The target is a calcium-binding protein from Streptomyces.

Target sequence: MDVAAYGKDYDFYGDDAYSVVKIQRAARLTVKASPNPVKKGKALTVTGGLTRADWNTQKYAGYSGQSVKLQFRKIGTSTYTTVKTVKSASAGALKAAVTASVDGYWRWSYAGNSTTGTVKTAGTYIDVK

Starting binder: GENATVYADIKGYPVKFNAEYDEDKLVVYVPTPESMKLMGELQKKFPGLFEDGYEAPAKIVVN

This is the structural model for those sequences.
């Protein structure tokens, strides 16, 4: 087995393969949206937190100053669209206000950077009256 | 399938990672508990190594 060949290709999914891998800190995101249900045309607040692995402490720590997308999909659809982009605040805190329109799912989506991996939350459902 | 174990060679130190595929790309996430302390030591031993994106040669074992 030529070790030099592993640096490029992972097309074979066998027991063993050789490649070059990007080493990044794992990221985590949380999401909460309220009120639920919400009256159409009223404000809905979406909050959350962005953290990433700290290998020195072996814990996740808040990750501030990062652009994070607030995304929405209508109930019955699969494609999220970006409604706002916010910067994570102290301790990684995320907050945005939006106007309630139709039933659907809200999530946070973080694209990552050179040192920190990408992550998205699951959608949190909001019932609009 | 969807998960793999990655045995990365970081400056000659073997480090084990749990990884999964995201749209056919392998995304290396978190050192195993066994390897987590070693990552902290490597950060100290090689200051700045991981601050501007780092790629390592690795052996990949699909679960």
């Amino acid at each position: 087995m030529d070790v030099a060949a592993y640096g490029k290709d992972y097309d074979f999914y066998g027991d063993d393969a050789y490649s070059v891998v990007k080493i990044q800190r794992a990221a985590r995101l949380t999401v909460k949206a309220s009120p639920n249900p919400v009256k159409k045309g009223k404000a809905l607040t979406v909050t959350g937190g962005l953290t990433r692995a700290d290998w020195n402490t072996q814990k996740y720590a808040g990750y501030s100053g990062q652009s994070v997308k607030l995304q929405f999909r209508k109930i019955g659809t699969s494609t999220y669209t970006t409604v706002k982009t916010v910067k994570s605040a102290s301790a990684g805190a995320l907050k945005a206000a939006v106007t309630a329109s139709v039933d659907g799912y809200w999530r946070w989506s973080y694209a990552g950077n050179s040192t920190t991996g990408t992550v998205k939350t699951a959608g949190t459902y909001i019932d609009v009256k | 399938g969807e998960n793999a174990t990655v045995y990365a060679d970081i400056k000659g130190y073997p480090v084990k990672f749990n990884a999964e595929y995201d749209e056919d790309k392998l995304v290396v996430y978190v050192p195993t508990p066994e390897s987590m302390k070693l990552m902290g030591e490597l950060q100290k031993k090689f200051p700045g190594l991981f601050e501007d994106g780092y790629e390592a040669p690795a052996k990949i074992v699909v679960n």

Every structure and outcome here comes from computation, and no affinity has been measured.

## Trial 1: A56->Y

Binder A56, in strand 4, makes a backbone hydrogen bond with target V21 and rests against target I23. With tyrosine, predicted affinity falls sharply. The variant cannot be placed reliably, probably because the ring is too large for this spot where strands pair. The starting design remains the parent, the best so far, against which each trial is compared.

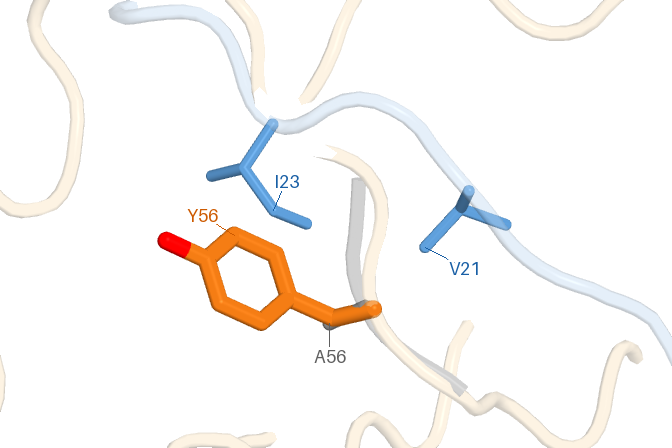
A56->Y beside target V21 and I23, with the old side chain gray, the new one orange and target residues blue. These views use one predicted model apiece and draw its polar contacts as dashes; the text counts only contacts that most of the models share.

## Trial 2: Y21->M

Binder Y21, in strand 2, has no consistent target contact. Computed binding is essentially unchanged, so the parent stays. Methionine reaches target Y10, while binder M36 meets target M1 and binder Q43 hydrogen-bonds to target N56. Extra contacts evidently need not bring a benefit.

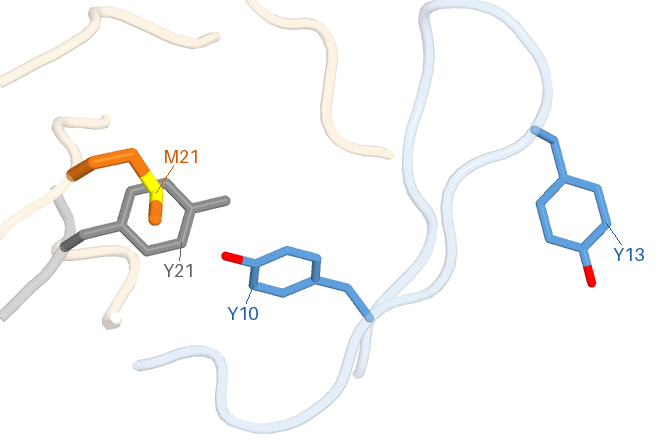
Y21->M with target Y10 and Y13.

## Trial 3: E2->R

This substitution reverses a charge in strand 1, where binder E2 makes no regular contact. Predicted affinity rises, and the variant becomes the parent. The binder settles differently, but arginine also finds no lasting partner, so direct contacts do not explain the gain.

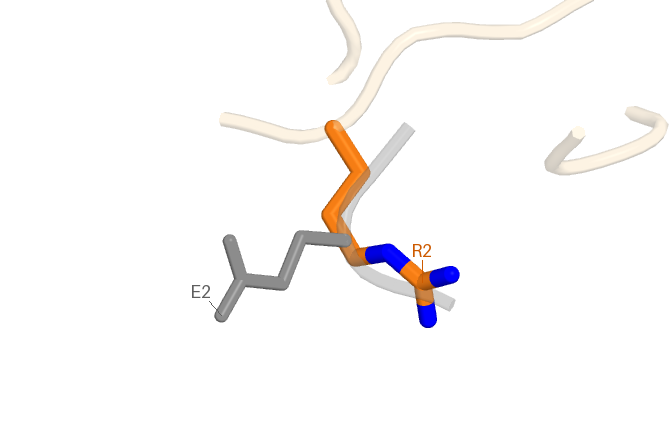
E2->R, with the old binder overlaid on the new pose.

## Trial 4: F50->S/E55->D

Binder F50 lies against target I23 and W55, and its backbone hydrogen-bonds to target R25. Binder E55 spans target V20, V21 and K22. Computed binding goes down steeply. In the altered pose, serine touches target R25 and W55 but loses I23 and the hydrogen bond; aspartate keeps target V20 and forms a salt bridge with target K22. The lost hydrophobic coverage may outweigh that charge pair.

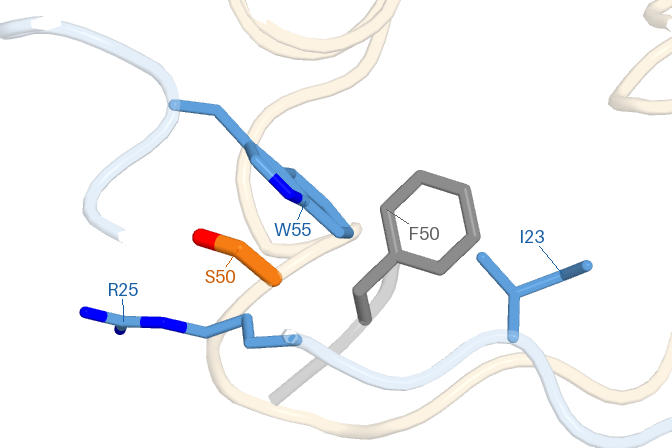
F50->S with target I23, R25 and W55.

## Trial 5: V27->S/G53->L

Binder V27, in strand 3, contacts target K22 and Q24, while binder G53 grazes target S114 and T115. Predicted affinity holds level, and neither substitution is kept. The binder repositions, with serine losing its partners and leucine reaching target K22. Gains and losses may cancel.

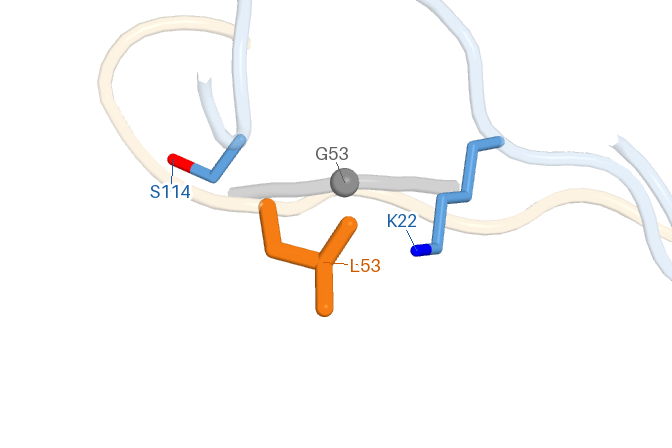
G53->L with target K22 and S114.

## Trial 6: K37->T/M39->E

In the binder's helix, K37 touches target Q58 and M39 leans on target W55. The pair brings a large fall in predicted affinity. No trustworthy complex emerges. A carboxylate is plausibly a poor replacement for methionine against tryptophan, though threonine, which favors helices less than lysine, could contribute.

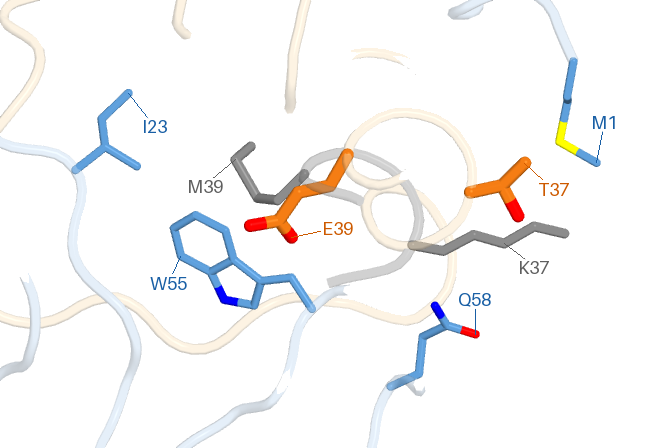
M39->E/K37->T overlaid on the parent's pose, with target M1, I23, W55 and Q58.

## Trial 7: Q43->L/P57->Y

Binder Q43 hydrogen-bonds to target R25 and N56 and touches target W55; binder P57 nestles against target F12, Y13 and Y18. Computed binding goes far down. Leucine retains only the tryptophan contact. In a changed pose, tyrosine hydrogen-bonds to target D11 and touches target Y18 and S19. Losing either the polar bonds or proline's fit among aromatic rings could be responsible.

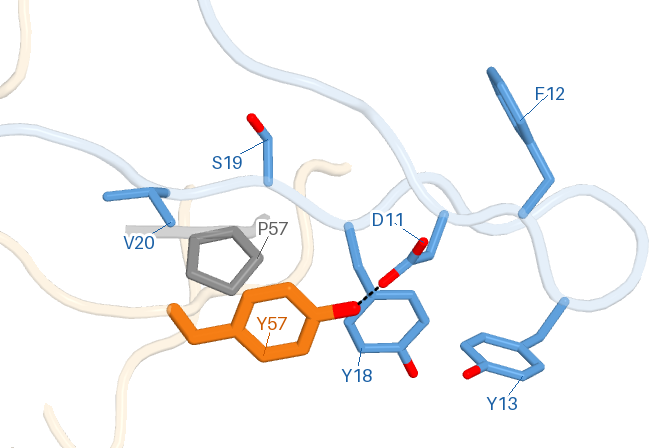
P57->Y with target D11, F12, Y13, Y18, S19 and V20.

## Trial 8: Y21->F/K45->D

Binder Y21 now brushes target S19 and V21, whereas binder K45, in the helix, has no regular partner. Predicted affinity falls substantially. The binder moves, bringing phenylalanine to target F12, and binder K59 trades that residue for a salt bridge with target D16. Aspartate stays unengaged. It might weaken the helix, but the contacts give no clear cause.

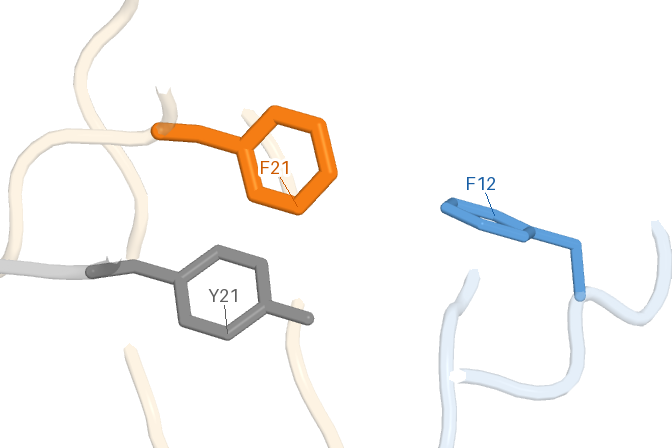
Y21->F near target F12, with the old binder overlaid on the new pose.

## Trial 9: K25->R

Binder K25 sits in a loop without a persistent target contact. Although arginine preserves the charge, computed binding goes down. It gains no partner, and binder K59 leaves target F12 as the complex rearranges. Any effect seems indirect.

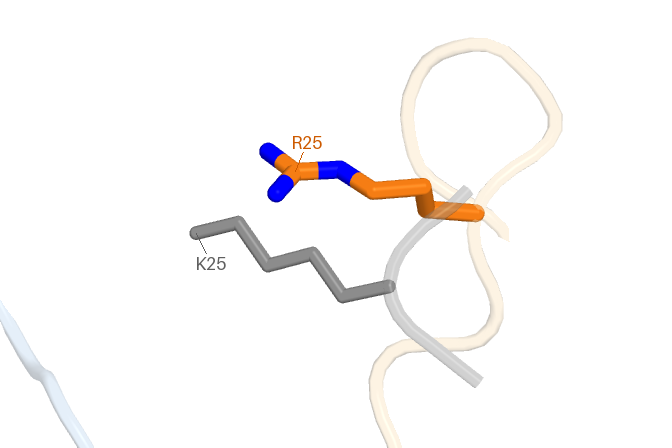
K25->R, with the old binder overlaid on the new pose.

## Trial 10: D9->E/K16->F

Binder D9 touches target F12 and Y13 and hydrogen-bonds to the latter; binder K16 has no consistent contact. Predicted affinity falls. Glutamate loses both partners, phenylalanine only skims target Y6, and binder E55 leaves target V21. The shorter acid may fit better, although the substitutions are not separated.

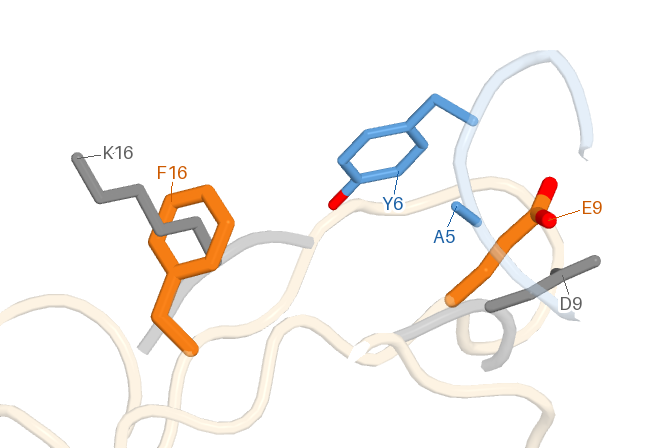
D9->E/K16->F near target A5 and Y6, with the old binder overlaid on the new pose.

## Trial 11: V27->S/D52->N

Binder V27 lies against target K22 and Q24, and binder D52 is at the fringe of target S114 and T115. Computed binding goes up, and both substitutions join E2->R in the parent. Serine hydrogen-bonds to target Q24, asparagine remains peripheral, and binder K25 and Y29 reach target T118. The new bond may help, but serine gave neither bond nor gain in trial 5, so it cannot take sole credit.

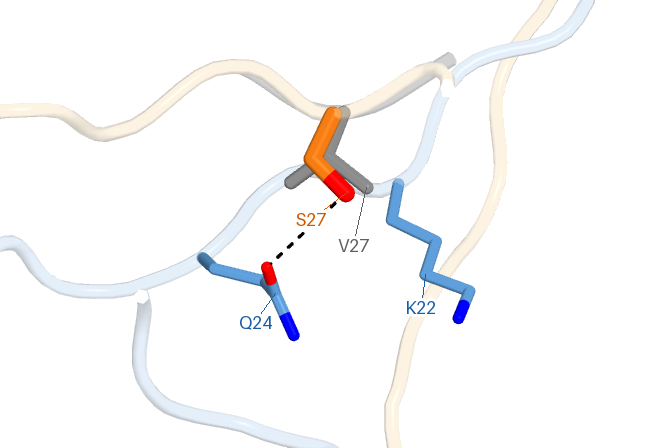
V27->S with target K22 and Q24.

## Trial 12: V62->I

Binder V62, near the end of strand 4, makes no regular target contact. Predicted affinity stays about the same, and valine is retained. Isoleucine is equally uninvolved, so its extra carbon probably has nothing on the target to cover.

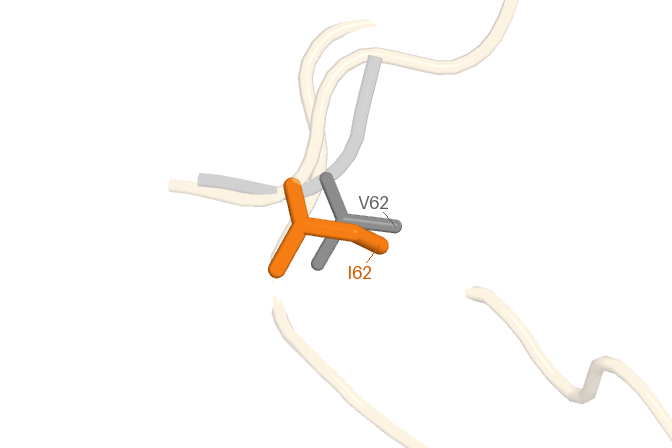
V62->I, with no target residue close enough to draw.

## Trial 13: K25->R/P31->D

Binder K25 now touches target T118, and the backbone of binder P31 hydrogen-bonds to target Y60. Predicted affinity rises, making this the new parent. Both interactions persist. Binder V30 adds a backbone hydrogen bond to target W55, binder M39 reaches target I23, and binder P14 meets target F12. Meanwhile, binder Q43 loses its hydrogen bonds and binder Y29 leaves target T118. Removing proline may let the loop settle closer. Arginine alone was unfavorable in trial 9, but on a different parent, so its share is uncertain.

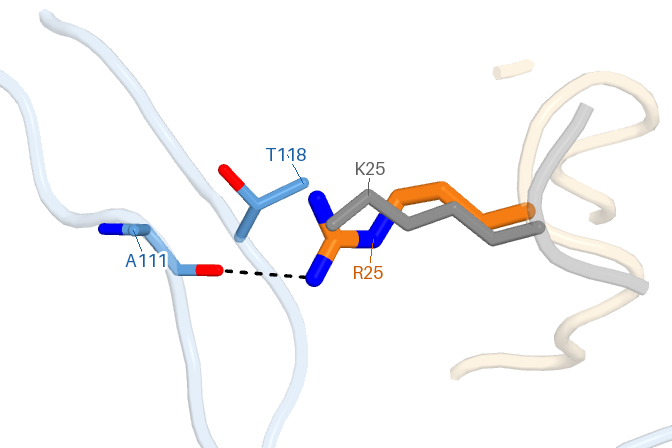
K25->R with target A111 and T118.

## Trial 14: V28->H/A58->V

Binder V28 pairs its backbone with target K22 and Q24 and contacts target V21 and I23. Binder A58 pairs with target S19. Computed binding goes down markedly. The binder is displaced and histidine loses all those contacts, while the new valine keeps the backbone bond and touches target S19 and V21. A larger, polar ring likely disrupts strand 3's pairing, though position 58 may contribute.

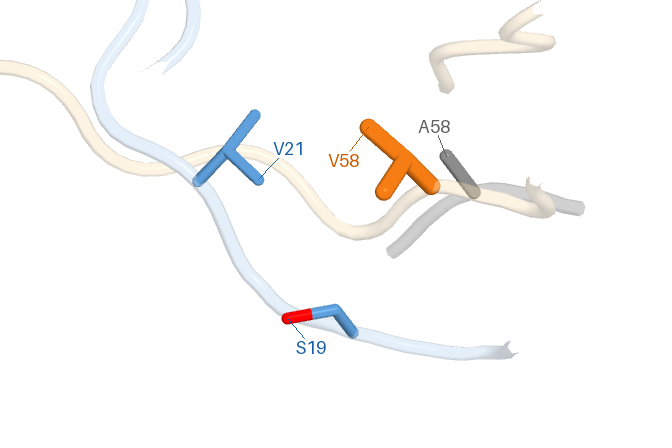
A58->V near target S19 and V21, with the old binder overlaid on the new pose.

## Trial 15: I10->K/M36->H

Binder I10 contacts target I23, and binder M36 fits among target A53, W55, Q58 and Y60. A steep fall in predicted affinity follows. No dependable binding arrangement is found. Lysine brings charge to a hydrophobic contact, and histidine lacks methionine's pliable shape; either could explain the loss.

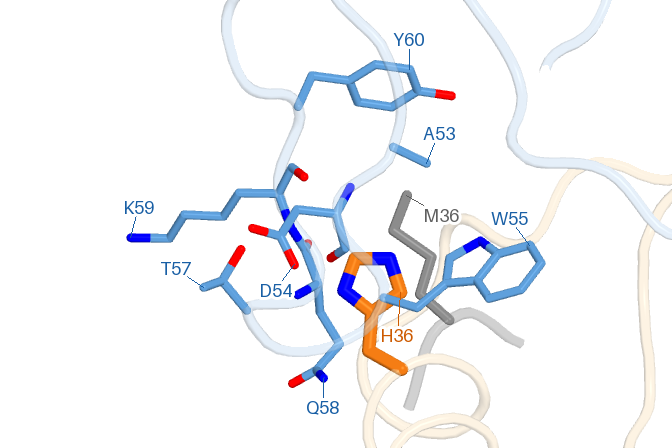
M36->H overlaid on the parent's pose, with target A53, D54, W55, T57, Q58, K59 and Y60.

## Trial 16: Y7->Q/V30->H

Binder Y7 rests against target Y13. Binder V30 makes backbone hydrogen bonds to target Q24 and W55 and touches the tryptophan. Computed binding goes down heavily. Glutamine has no lasting contact, and histidine's backbone pairs with target D2 instead. This suggests that strand 3 has left its site, though the lost aromatic contact may also matter.

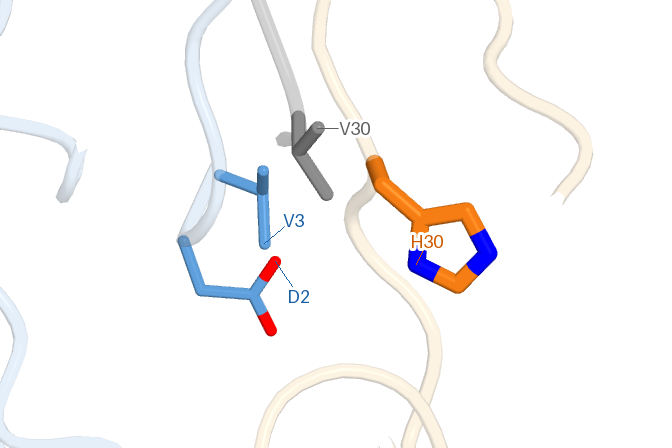
V30->H near target D2 and V3, with the old binder overlaid on the new pose.

## Trial 17: E41->G/G53->A

Binder E41, in the helix, touches target M1, and binder G53 skirts target S114 and T115. Predicted affinity falls a long way. The binder reorients, glycine loses its contact, and alanine meets target S114. Glycine may destabilize the helix. Simple crowding at 53 seems less likely, since an earlier parent tolerated leucine there alongside V27->S.

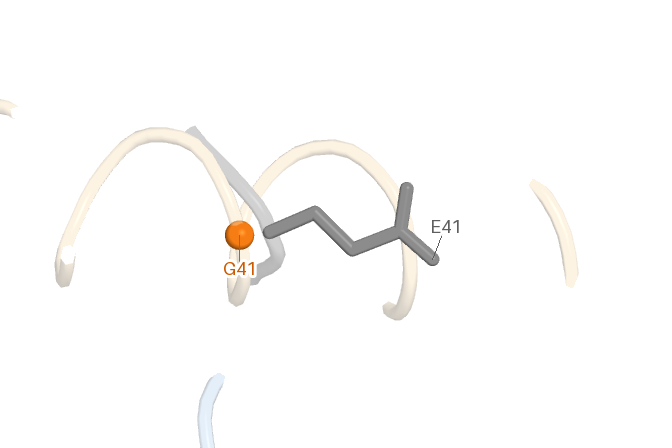
E41->G, with the old binder overlaid on the new pose.

## Trial 18: D9->I/L38->I

Binder D9 contacts target F12, and binder L38 contacts target Y6. Computed binding goes down sharply. Neither isoleucine engages the target, and binder L26 loses its backbone bond to target K22 as the binder moves. Isoleucine's branching near the backbone may suit the helix poorly, but replacing D9 also accompanied a loss in trial 10.

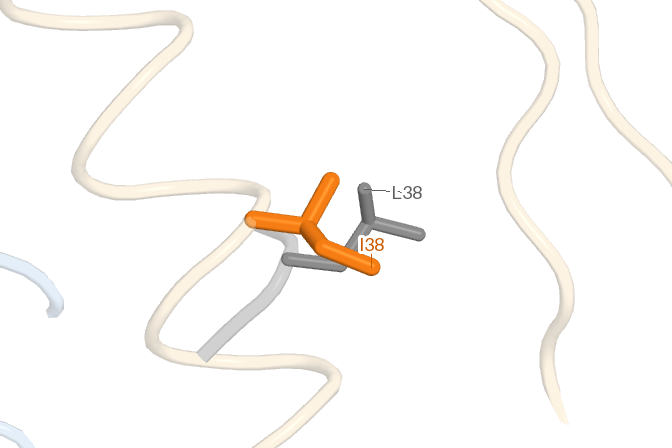
L38->I, with the old binder overlaid on the new pose.

## What the target wants

The best design comes from trial 13 and carries E2->R/K25->R/V27->S/P31->D/D52->N. Its interface is modelled with confidence, and its predicted affinity is far above the starting design's.

Final binder: GRNATVYADIKGYPVKFNAEYDEDRLSVYVDTPESMKLMGELQKKFPGLFENGYEAPAKIVVN

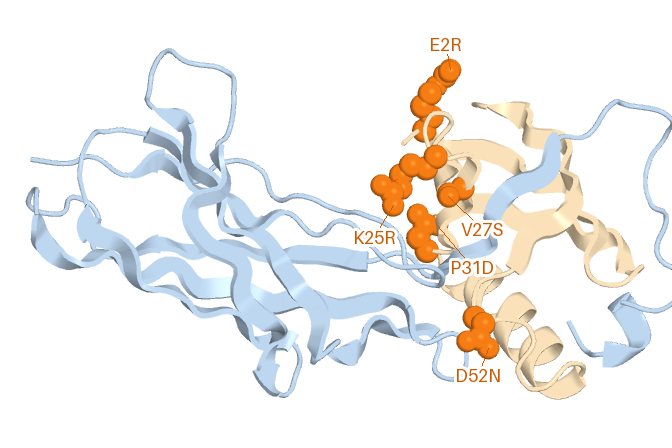
The final complex, with the target pale blue, the binder pale orange and substituted side chains as orange spheres.

The predictions favor backbone pairing along target S19 to Q24. Binder L26, V28 and V30 pair with target K22 and Q24, while binder Y54, A56 and A58 pair with target I23, V21 and S19. Compact side chains appear to suit binder positions 28, 30 and 56, with small, polar S27 hydrogen-bonding to target Q24.

They also favor hydrophobic cover for target I23 and W55, supplied by binder I10, V28, V30, M36, M39, F50 and Y54. Around this core, binder Y7, D9 and L38 meet target aromatic rings, and binder E51 and K59 form salt bridges with target R25 and D16, respectively.

The changes to avoid are bulky rings at those compact strand positions, charged or polar replacements in the hydrophobic core and, more tentatively, residues that weaken the helix. Most of this evidence comes from paired substitutions, so individual preferences remain inferences.